# Mutating a minibinder against ribosomal protein bS6

Target, small ribosomal subunit protein bS6 from a candidate division TA06 bacterium: MREYEMIVIFRPALEEAGLEEEIEKVSGLIKNDGTVTEINRWGTKPLSYEIAKERNGIYVLFRFQSEPSVLPELRRELQLDEQVLRQRIVLSGASEQASAEEVPDTGDKGGDEKS

Starting minibinder, 94 residues: NSEEIRRMAKRVIEAVQDFLEFQPFKEDEEDREYIEIQRLLRKLRSKDVSREERIKVLREIMEIIDEADVEGYEDDRRVIRKIIQEFIDYLESQ

Computed backbone of the complex, before any changes:
Amino acid sequence: MREYEMIVIFRPALEEAGLEEEIEKVSGLIKNDGTVTEINRWGTKPLSYEIAKERNGIYVLFRFQSEPSVLPELRRELQLDEQVLRQRIVLSGASEQASAEEVPDTGDKGGDEKS
Amino acid sequence: NSEEIRRMAKRVIEAVQDFLEFQPFKEDEEDREYIEIQRLLRKLRSKDVSREERIKVLREIMEIIDEADVEGYEDDRRVIRKIIQEFIDYLESQ
Repeated sequence: MREYEMIVIFRPALEEAGLEEEIEKVSGLIKNDGTVTEINRWGTKPLSYEIAKERNGIYVLFRFQSEPSVLPELRRELQLDEQVLRQRIVLSGASEQASAEEVPDTGDKGGDEKS
Repeated sequence: NSEEIRRMAKRVIEAVQDFLEFQPFKEDEEDREYIEIQRLLRKLRSKDVSREERIKVLREIMEIIDEADVEGYEDDRRVIRKIIQEFIDYLESQ
């Protein structure tokens, strides 16, 4: 089990009931082999470039735990969903890992270990 | 003018960064194209780059994006290429 963060960008014309249906659909896909831990609706925001003739999108953040094998299926289903403009999935803490990857240590091995 | 150059550079940088985050390259190529584009975007952010070097950088970015032949991103590539070309055209008119 690993923790993931996913942003899904939906078409801006969705009204509240349609957005709730899409959020429930996405949550259902995750729950097949994972657990949704947080859903945060960020609202309508401008896109940095036009996608599918839209200049805005509704951003929703999902935090979830799953096995990595869920991700290809989740991406495929989102690509088939006509209400989804784009998605981005990363491991929670991925930027922290990238930053720490180059620092071997300050802990200095000299030491003791103790870890 | 310099404000317009900064505005157009920001627009290109944001569009290309978001495009990269949507994973438009095939898995085998993703790291190489990502690294090359990030280096080019860093040059585009710099104020010490000449007009001619900006144009060269923009053309290199456009070439890499044209190689992103993953299905489903054809419209994205077209829009981003237009944004980049508008900036090139502006720079060449100065």

The site on the target includes a loop running from Ser48 to Ala52, the strand residues Ile9, Arg86 and Arg88, and the helical Arg75. The binder meets it with helix 1, helix 4 and their adjoining loops. All structures and binding outcomes here are computed predictions, not measurements.

Each design adds mutations to the incumbent, the best design so far, and is compared with it.

## Design 1: F19S and E21W

In helix 1 of the binder, Phe19 packs against target Tyr49, and Glu21 forms a salt bridge with target Arg88. With serine and tryptophan in their places, predicted affinity is far lower, and the binder has no reliable placement. Serine probably leaves the tyrosine poorly covered, while tryptophan gives up a charge pair. Either could be responsible, and the starting design remains the incumbent.

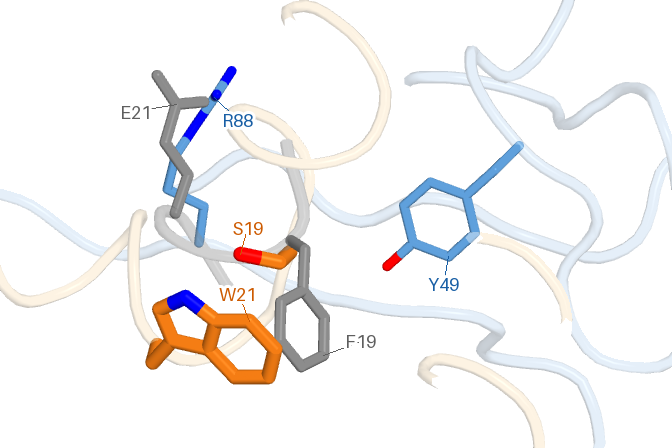
F19S and E21W overlaid on the earlier pose, with old side chains in gray, new ones in orange, and target Tyr49 and Arg88 in blue. The close-ups each come from a single predicted structure, whose polar contacts are dashed; a bond that most other predictions lack is treated as absent in the text.

## Design 2: F19P and F22K

Binder Phe19 rests on target Tyr49, while its neighbor Phe22 reaches across target Ile9, Tyr49, Ile51 and Arg86. This design is predicted to bind much more weakly, with no trustworthy pose. Proline lacks the backbone NH that a helix needs, and lysine would bring positive charge to a greasy patch beside an arginine, so both are plausible liabilities.

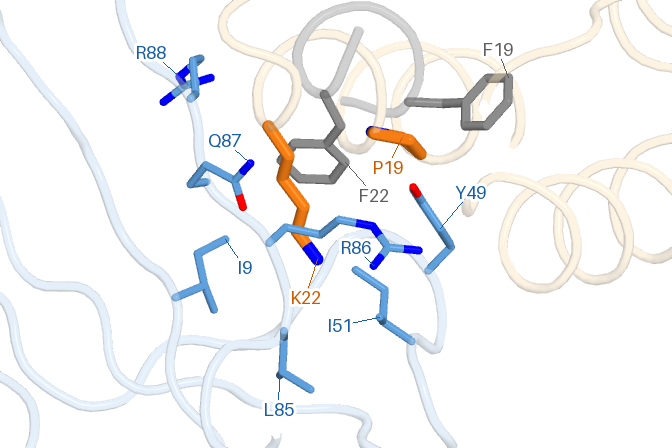
F19P and F22K on the earlier pose, near target Ile9, Tyr49, Ile51 and Arg86.

## Design 3: Y73Q and I83Q

The binder's Tyr73, in the loop before helix 4, lies against target Arg86, and its Ile83 only grazes target Tyr49. Making both glutamine is expected to reduce affinity sharply, and the binding mode becomes uncertain. An aromatic ring offers arginine a broad face that glutamine may not match. Ile83 could also matter for the binder's own packing.

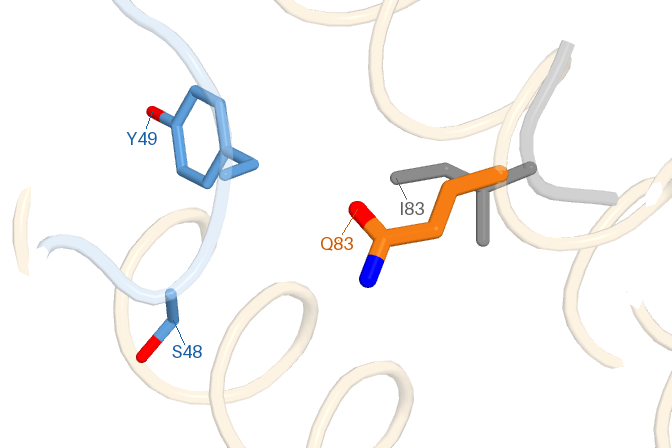
I83Q beside target Ser48 and Tyr49.

## Design 4: E21L and F22Q

These mutations replace binder Glu21, the partner of target Arg88, and binder Phe22, which covers the patch around target Ile9. The result is expected to be a far weaker binder, and its position on the target is unresolved. Trading the ring for a polar amide may leave that patch uncovered, though the salt bridge is removed at the same time.

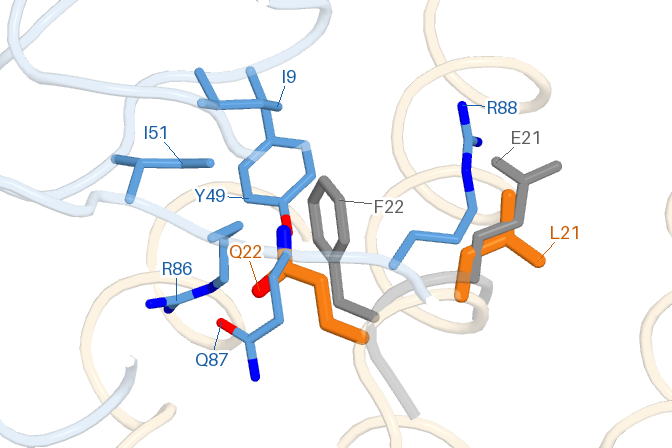
E21L and F22Q on the earlier pose, with target Ile9, Tyr49, Arg86 and Arg88.

## Design 5: F19I and Y73A

Binder Phe19 contacts target Tyr49, and binder Tyr73 contacts target Arg86. Without these rings, predicted affinity is much lower and no convincing complex emerges. Isoleucine stays hydrophobic but is branched rather than flat, and alanine is very short, so lost packing at either place is a likely cause.

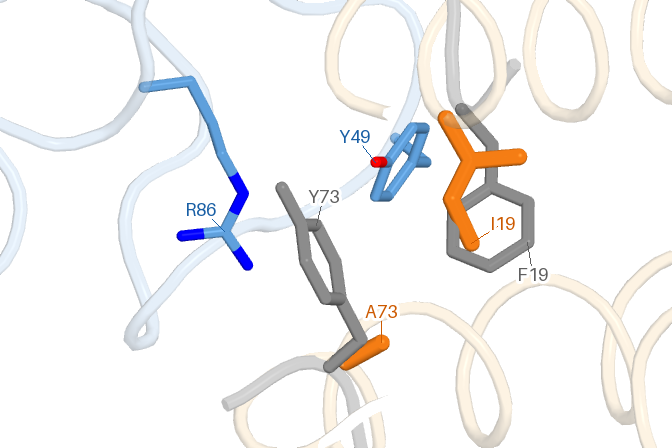
F19I and Y73A on the earlier pose, next to target Tyr49 and Arg86.

## Design 6: E21Q and V70I

Binder Glu21 pairs with target Arg88, whereas binder Val70 sits in a loop with no lasting target contact. This design is predicted to bind more tightly and becomes the incumbent.

Gln21 still packs against Arg88 and now hydrogen-bonds to it, while Ile70 remains out of steady contact. The binder shifts, losing a backbone hydrogen bond from its Gly72 to target Arg86. These contacts do not readily explain the gain, and neither mutation can take the credit alone. Still, a neutral amide appears able to stand in for the salt bridge.

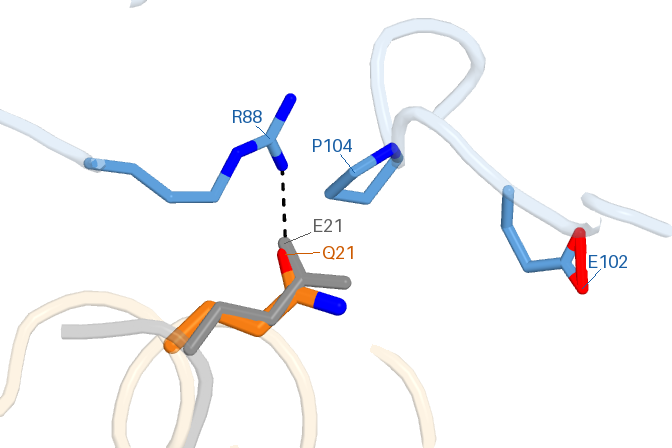
E21Q near target Arg88, Glu102 and Pro104, with the old binder laid onto the new pose.

## Design 7: P24D and D76Y

Binder Pro24 leans on target Arg75. In helix 4, binder Asp76 both hydrogen-bonds to and packs against target Tyr49, and forms a salt bridge with target Arg86. The pair of mutations is expected to reduce affinity greatly, leaving the pose in doubt. A bulky, neutral tyrosine probably cannot link those target residues as the compact carboxylate does, although losing proline may also loosen the binder's loop.

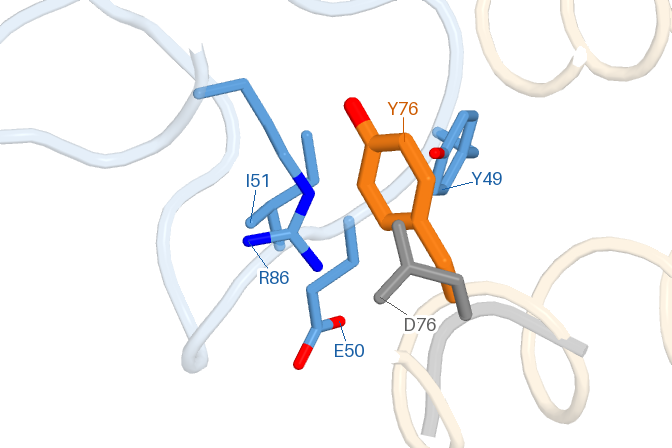
D76Y on the earlier pose, among target Tyr49, Glu50, Ile51 and Arg86.

## Design 8: F19V and Q23D

In the incumbent, Phe19 sits against target Tyr49 and Gln23 just brushes target Arg75. Predicted affinity is far lower with valine and aspartate, and the binder finds no dependable position. Valine is smaller than phenylalanine and less suited to a helix, making it the likelier cause, but Q23D is not tested separately.

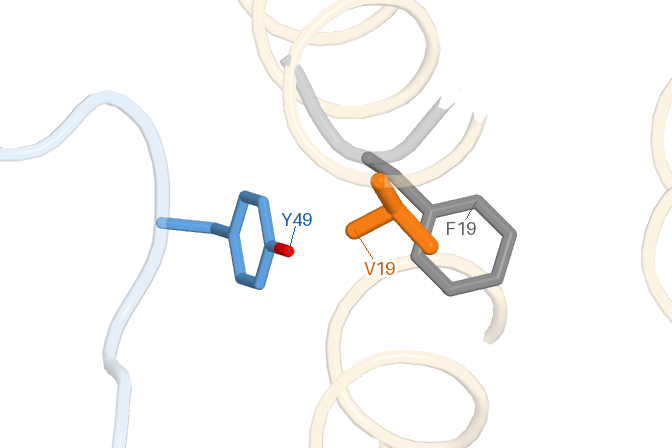
F19V on the earlier pose, facing target Tyr49.

## Design 9: E14D and Q21L

Binder Glu14 now has only marginal contact with target Ser48, and binder Gln21 hydrogen-bonds to target Arg88. Predicted affinity is essentially unchanged, so the incumbent stays.

Asp14 is just as peripheral, and Leu21 packs against Arg88 without a hydrogen bond. Contact with the arginine's long side chain may therefore be enough here. This tolerance of leucine also points to F22Q as the main problem in design 4.

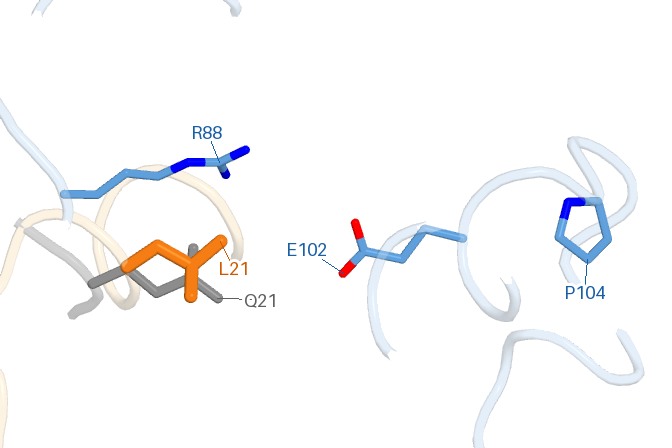
Q21L beside target Arg88, Glu102 and Pro104.

## Design 10: F19W and F22D

Both binder phenylalanines touch target Tyr49, and Phe22 also contacts target Ile9 and Arg86. This version is predicted to bind far more weakly, with no credible docking arrangement. Aspartate would put a charge on a largely nonpolar surface. Tryptophan might be too large, but its partner mutation prevents a separate verdict.

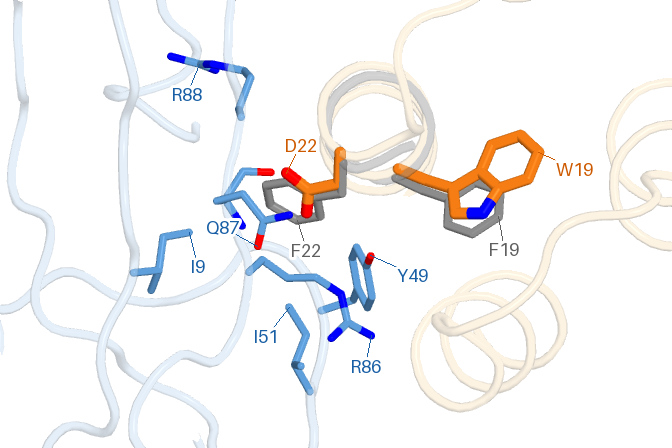
F19W and F22D on the earlier pose, with target Ile9, Tyr49, Ile51 and Arg86.

## Design 11: A15K and D76N

Binder Ala15 fits against target Tyr49, and binder Asp76 links that tyrosine to target Arg86. With lysine and asparagine, the design is expected to be a much weaker binder, and its placement is unreliable. Lysine may crowd the tyrosine, while asparagine keeps aspartate's shape but cannot form the salt bridge.

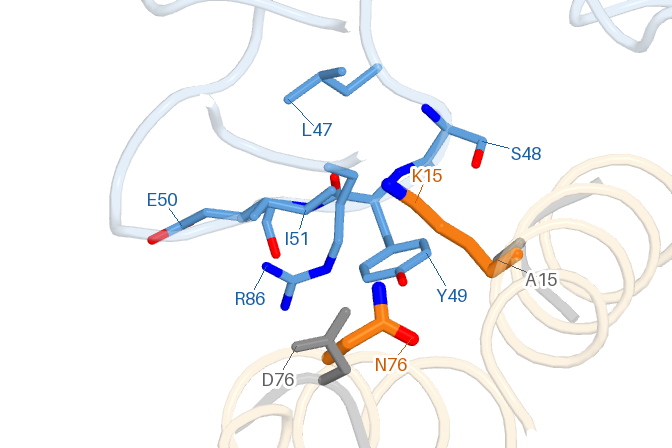
A15K and D76N on the earlier pose, around target Ser48, Tyr49 and Arg86.

## Design 12: F25E and V79S

Binder Phe25, in the loop after helix 1, rests on target Leu71, and binder Val79, in helix 4, packs against target Tyr49. Predicted affinity is higher, and this design becomes the incumbent, carrying E21Q and V70I along.

Ser79 keeps the tyrosine contact and adds a hydrogen bond to the backbone of target Glu50. Binder Asp75 gains another, to the backbone of target Ala52, while Glu25 only skims target Arg75. A small hydroxyl side chain plausibly lets helix 4 engage the target loop more closely, although a contribution from F25E cannot be excluded.

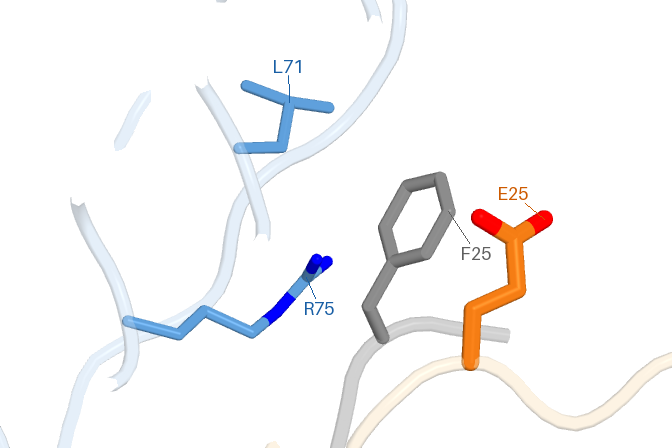
F25E with target Leu71 and Arg75.

## Design 13: F22V and D76Q

Binder Phe22 and Asp76 each contact target Tyr49 and Arg86, the former through packing and the latter through polar bonds as well. Replacing them is expected to reduce affinity severely, and no pose is well supported. Valine probably cannot span the same surface, and glutamine is longer than aspartate and uncharged.

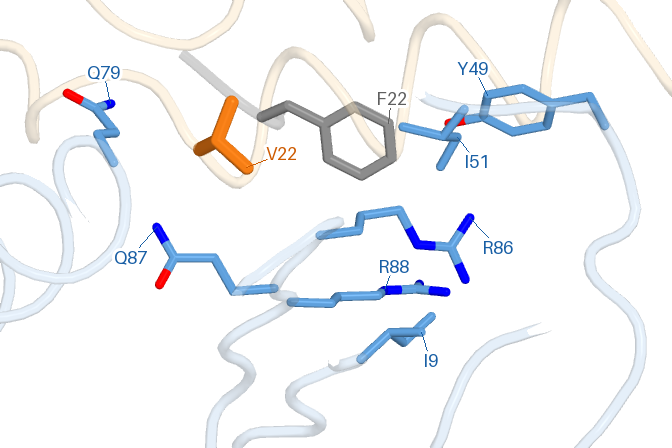
F22V near target Ile9, Tyr49, Ile51 and Arg86.

## Design 14: F22S and D75Y

Binder Phe22 covers target Ile9, Tyr49 and Arg86, while binder Asp75 hydrogen-bonds to the backbone of target Ala52. The design is predicted to bind much more weakly.

Ser22 hydrogen-bonds to target Arg88 instead, and Tyr75 merely packs against Ala52. Binder Asp18 gains packing and a salt bridge with Arg88, while binder Gln21 loses its hydrogen bond there. The new polar contacts seem a poor exchange for the ring's packing and the backbone bond.

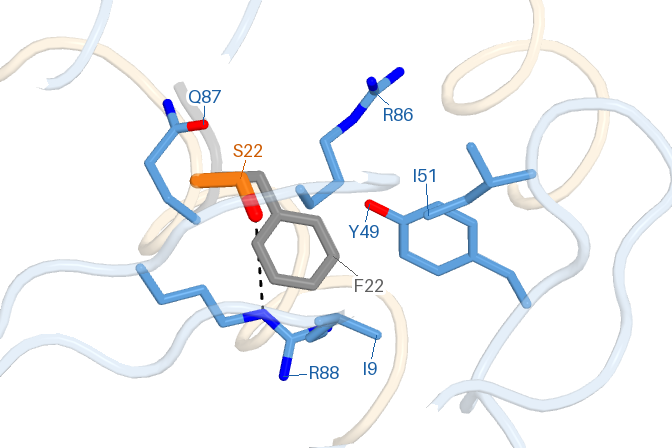
F22S among target Ile9, Tyr49, Arg86 and Arg88.

## Design 15: E14D and I80V

Binder Glu14 lies at the fringe near target Ser48, and binder Ile80 packs against target Tyr49. With each side chain shortened by a carbon, predicted affinity is lower.

Both retain their contacts, but the binder shifts and its Asp75 loses the hydrogen bond to target Ala52. Since E14D was tolerated in design 9, I80V is the likelier cause, perhaps because the smaller residue changes how helix 4 sits.

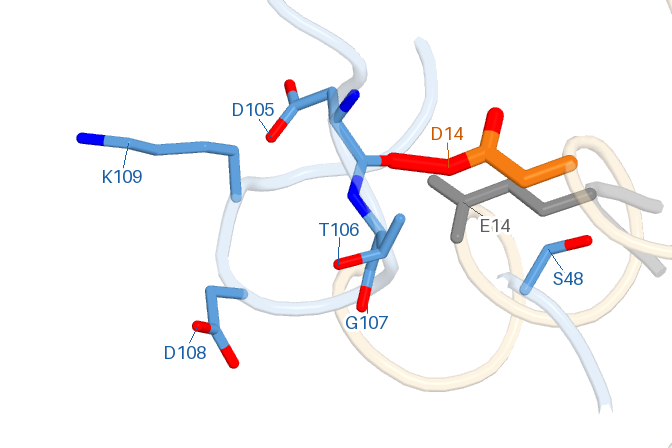
E14D near target Ser48, Asp105 and Lys109.

## Design 16: A15D and D75N

Binder Ala15 touches target Tyr49, and binder Asp75 bonds to the backbone of target Ala52. A far weaker binder is expected, with no settled pose. Asparagine could in principle keep a backbone hydrogen bond, so suspicion falls more on the new charge pressed against the tyrosine ring.

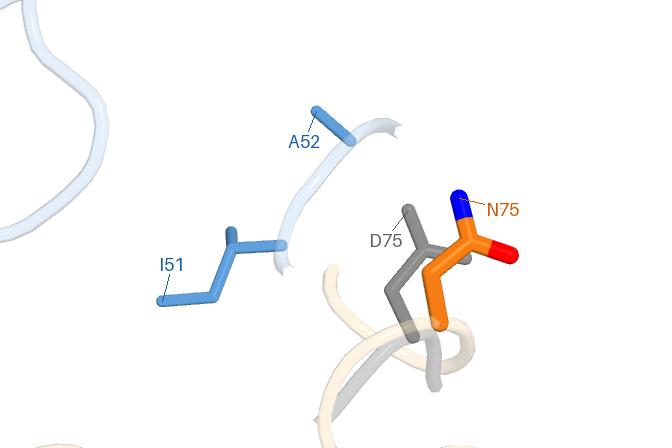
D75N on the earlier pose, beside target Ile51 and Ala52.

## Design 17: A15G and D18V

In helix 1, binder Ala15 meets target Tyr49 and binder Asp18 hydrogen-bonds to target Ser48. Predicted affinity is much lower, and the arrangement of the complex is unclear. Glycine removes the contacting methyl group and tends to destabilize helices, while valine's side chain cannot hydrogen-bond. Both may contribute.

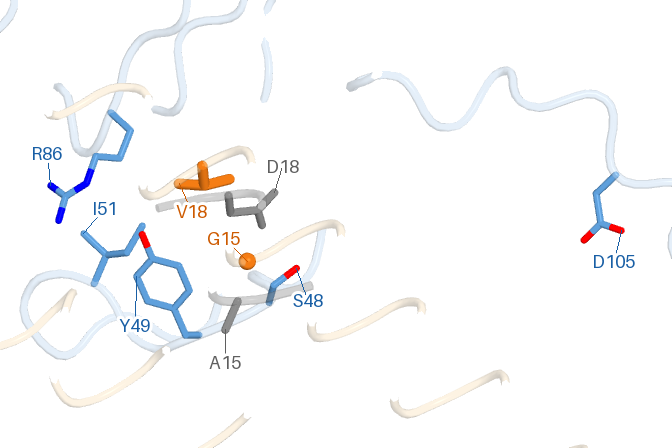
A15G and D18V with target Ser48, Tyr49 and Arg86.

## Design 18: E14I and F22L

Binder Glu14 scarcely reaches target Ser48, while binder Phe22 packs against target Ile9, Tyr49 and Arg86. These mutations are expected to reduce affinity substantially.

The binder shifts, Ile14 stays peripheral, and Leu22 keeps only the Arg86 contact. Hydrophobic character alone seems insufficient at position 22, where the ring's breadth probably matters.

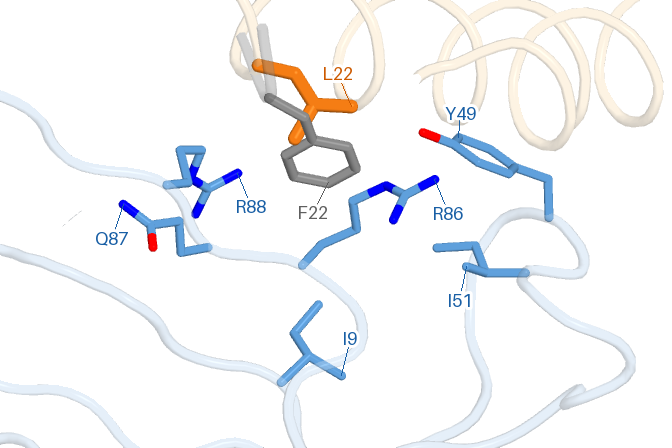
F22L near target Ile9, Tyr49, Ile51 and Arg86.

## The resulting design

The best overall is design 12, which carries E21Q, F25E, V70I and V79S. It is predicted to bind far more tightly than the starting design, and its interface is modelled with confidence.

Final sequence: NSEEIRRMAKRVIEAVQDFLQFQPEKEDEEDREYIEIQRLLRKLRSKDVSREERIKVLREIMEIIDEADIEGYEDDRRSIRKIIQEFIDYLESQ

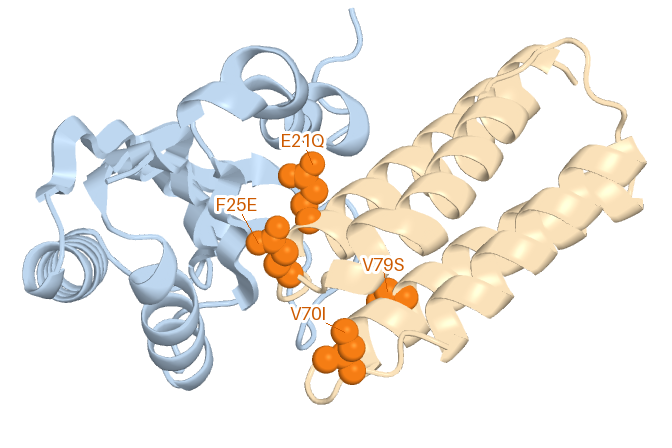
The whole final complex, with the target in pale blue, the binder in pale orange and the mutated side chains as orange spheres.

## What this target wants from a binder

The predictions favor a close fit around target Tyr49, supplied by binder Ala15, Phe19, Phe22, Asp76, Ser79 and Ile80. They support keeping a small alanine at 15, phenylalanines at 19 and 22, and isoleucine at 80. At target Arg86, they favor the ring of binder Tyr73 and the carboxylate of binder Asp76, with the backbone of binder Gly72 hydrogen-bonding to it in the final model.

Along the target loop, the favored design uses short polar side chains: binder Asp18 to Ser48, binder Ser79 to the Glu50 backbone, and binder Asp75 to the Ala52 backbone. Binder position 21 appears more permissive, accepting glutamine or leucine against target Arg88.

The predictions discourage replacing the aromatics at 19, 22 and 73, neutralizing Asp76, or putting charge or glycine at 15. Because every design changes two residues, these preferences are inferences, best supported at positions 19, 22 and 76, where varied substitutions repeatedly accompany large losses in predicted affinity.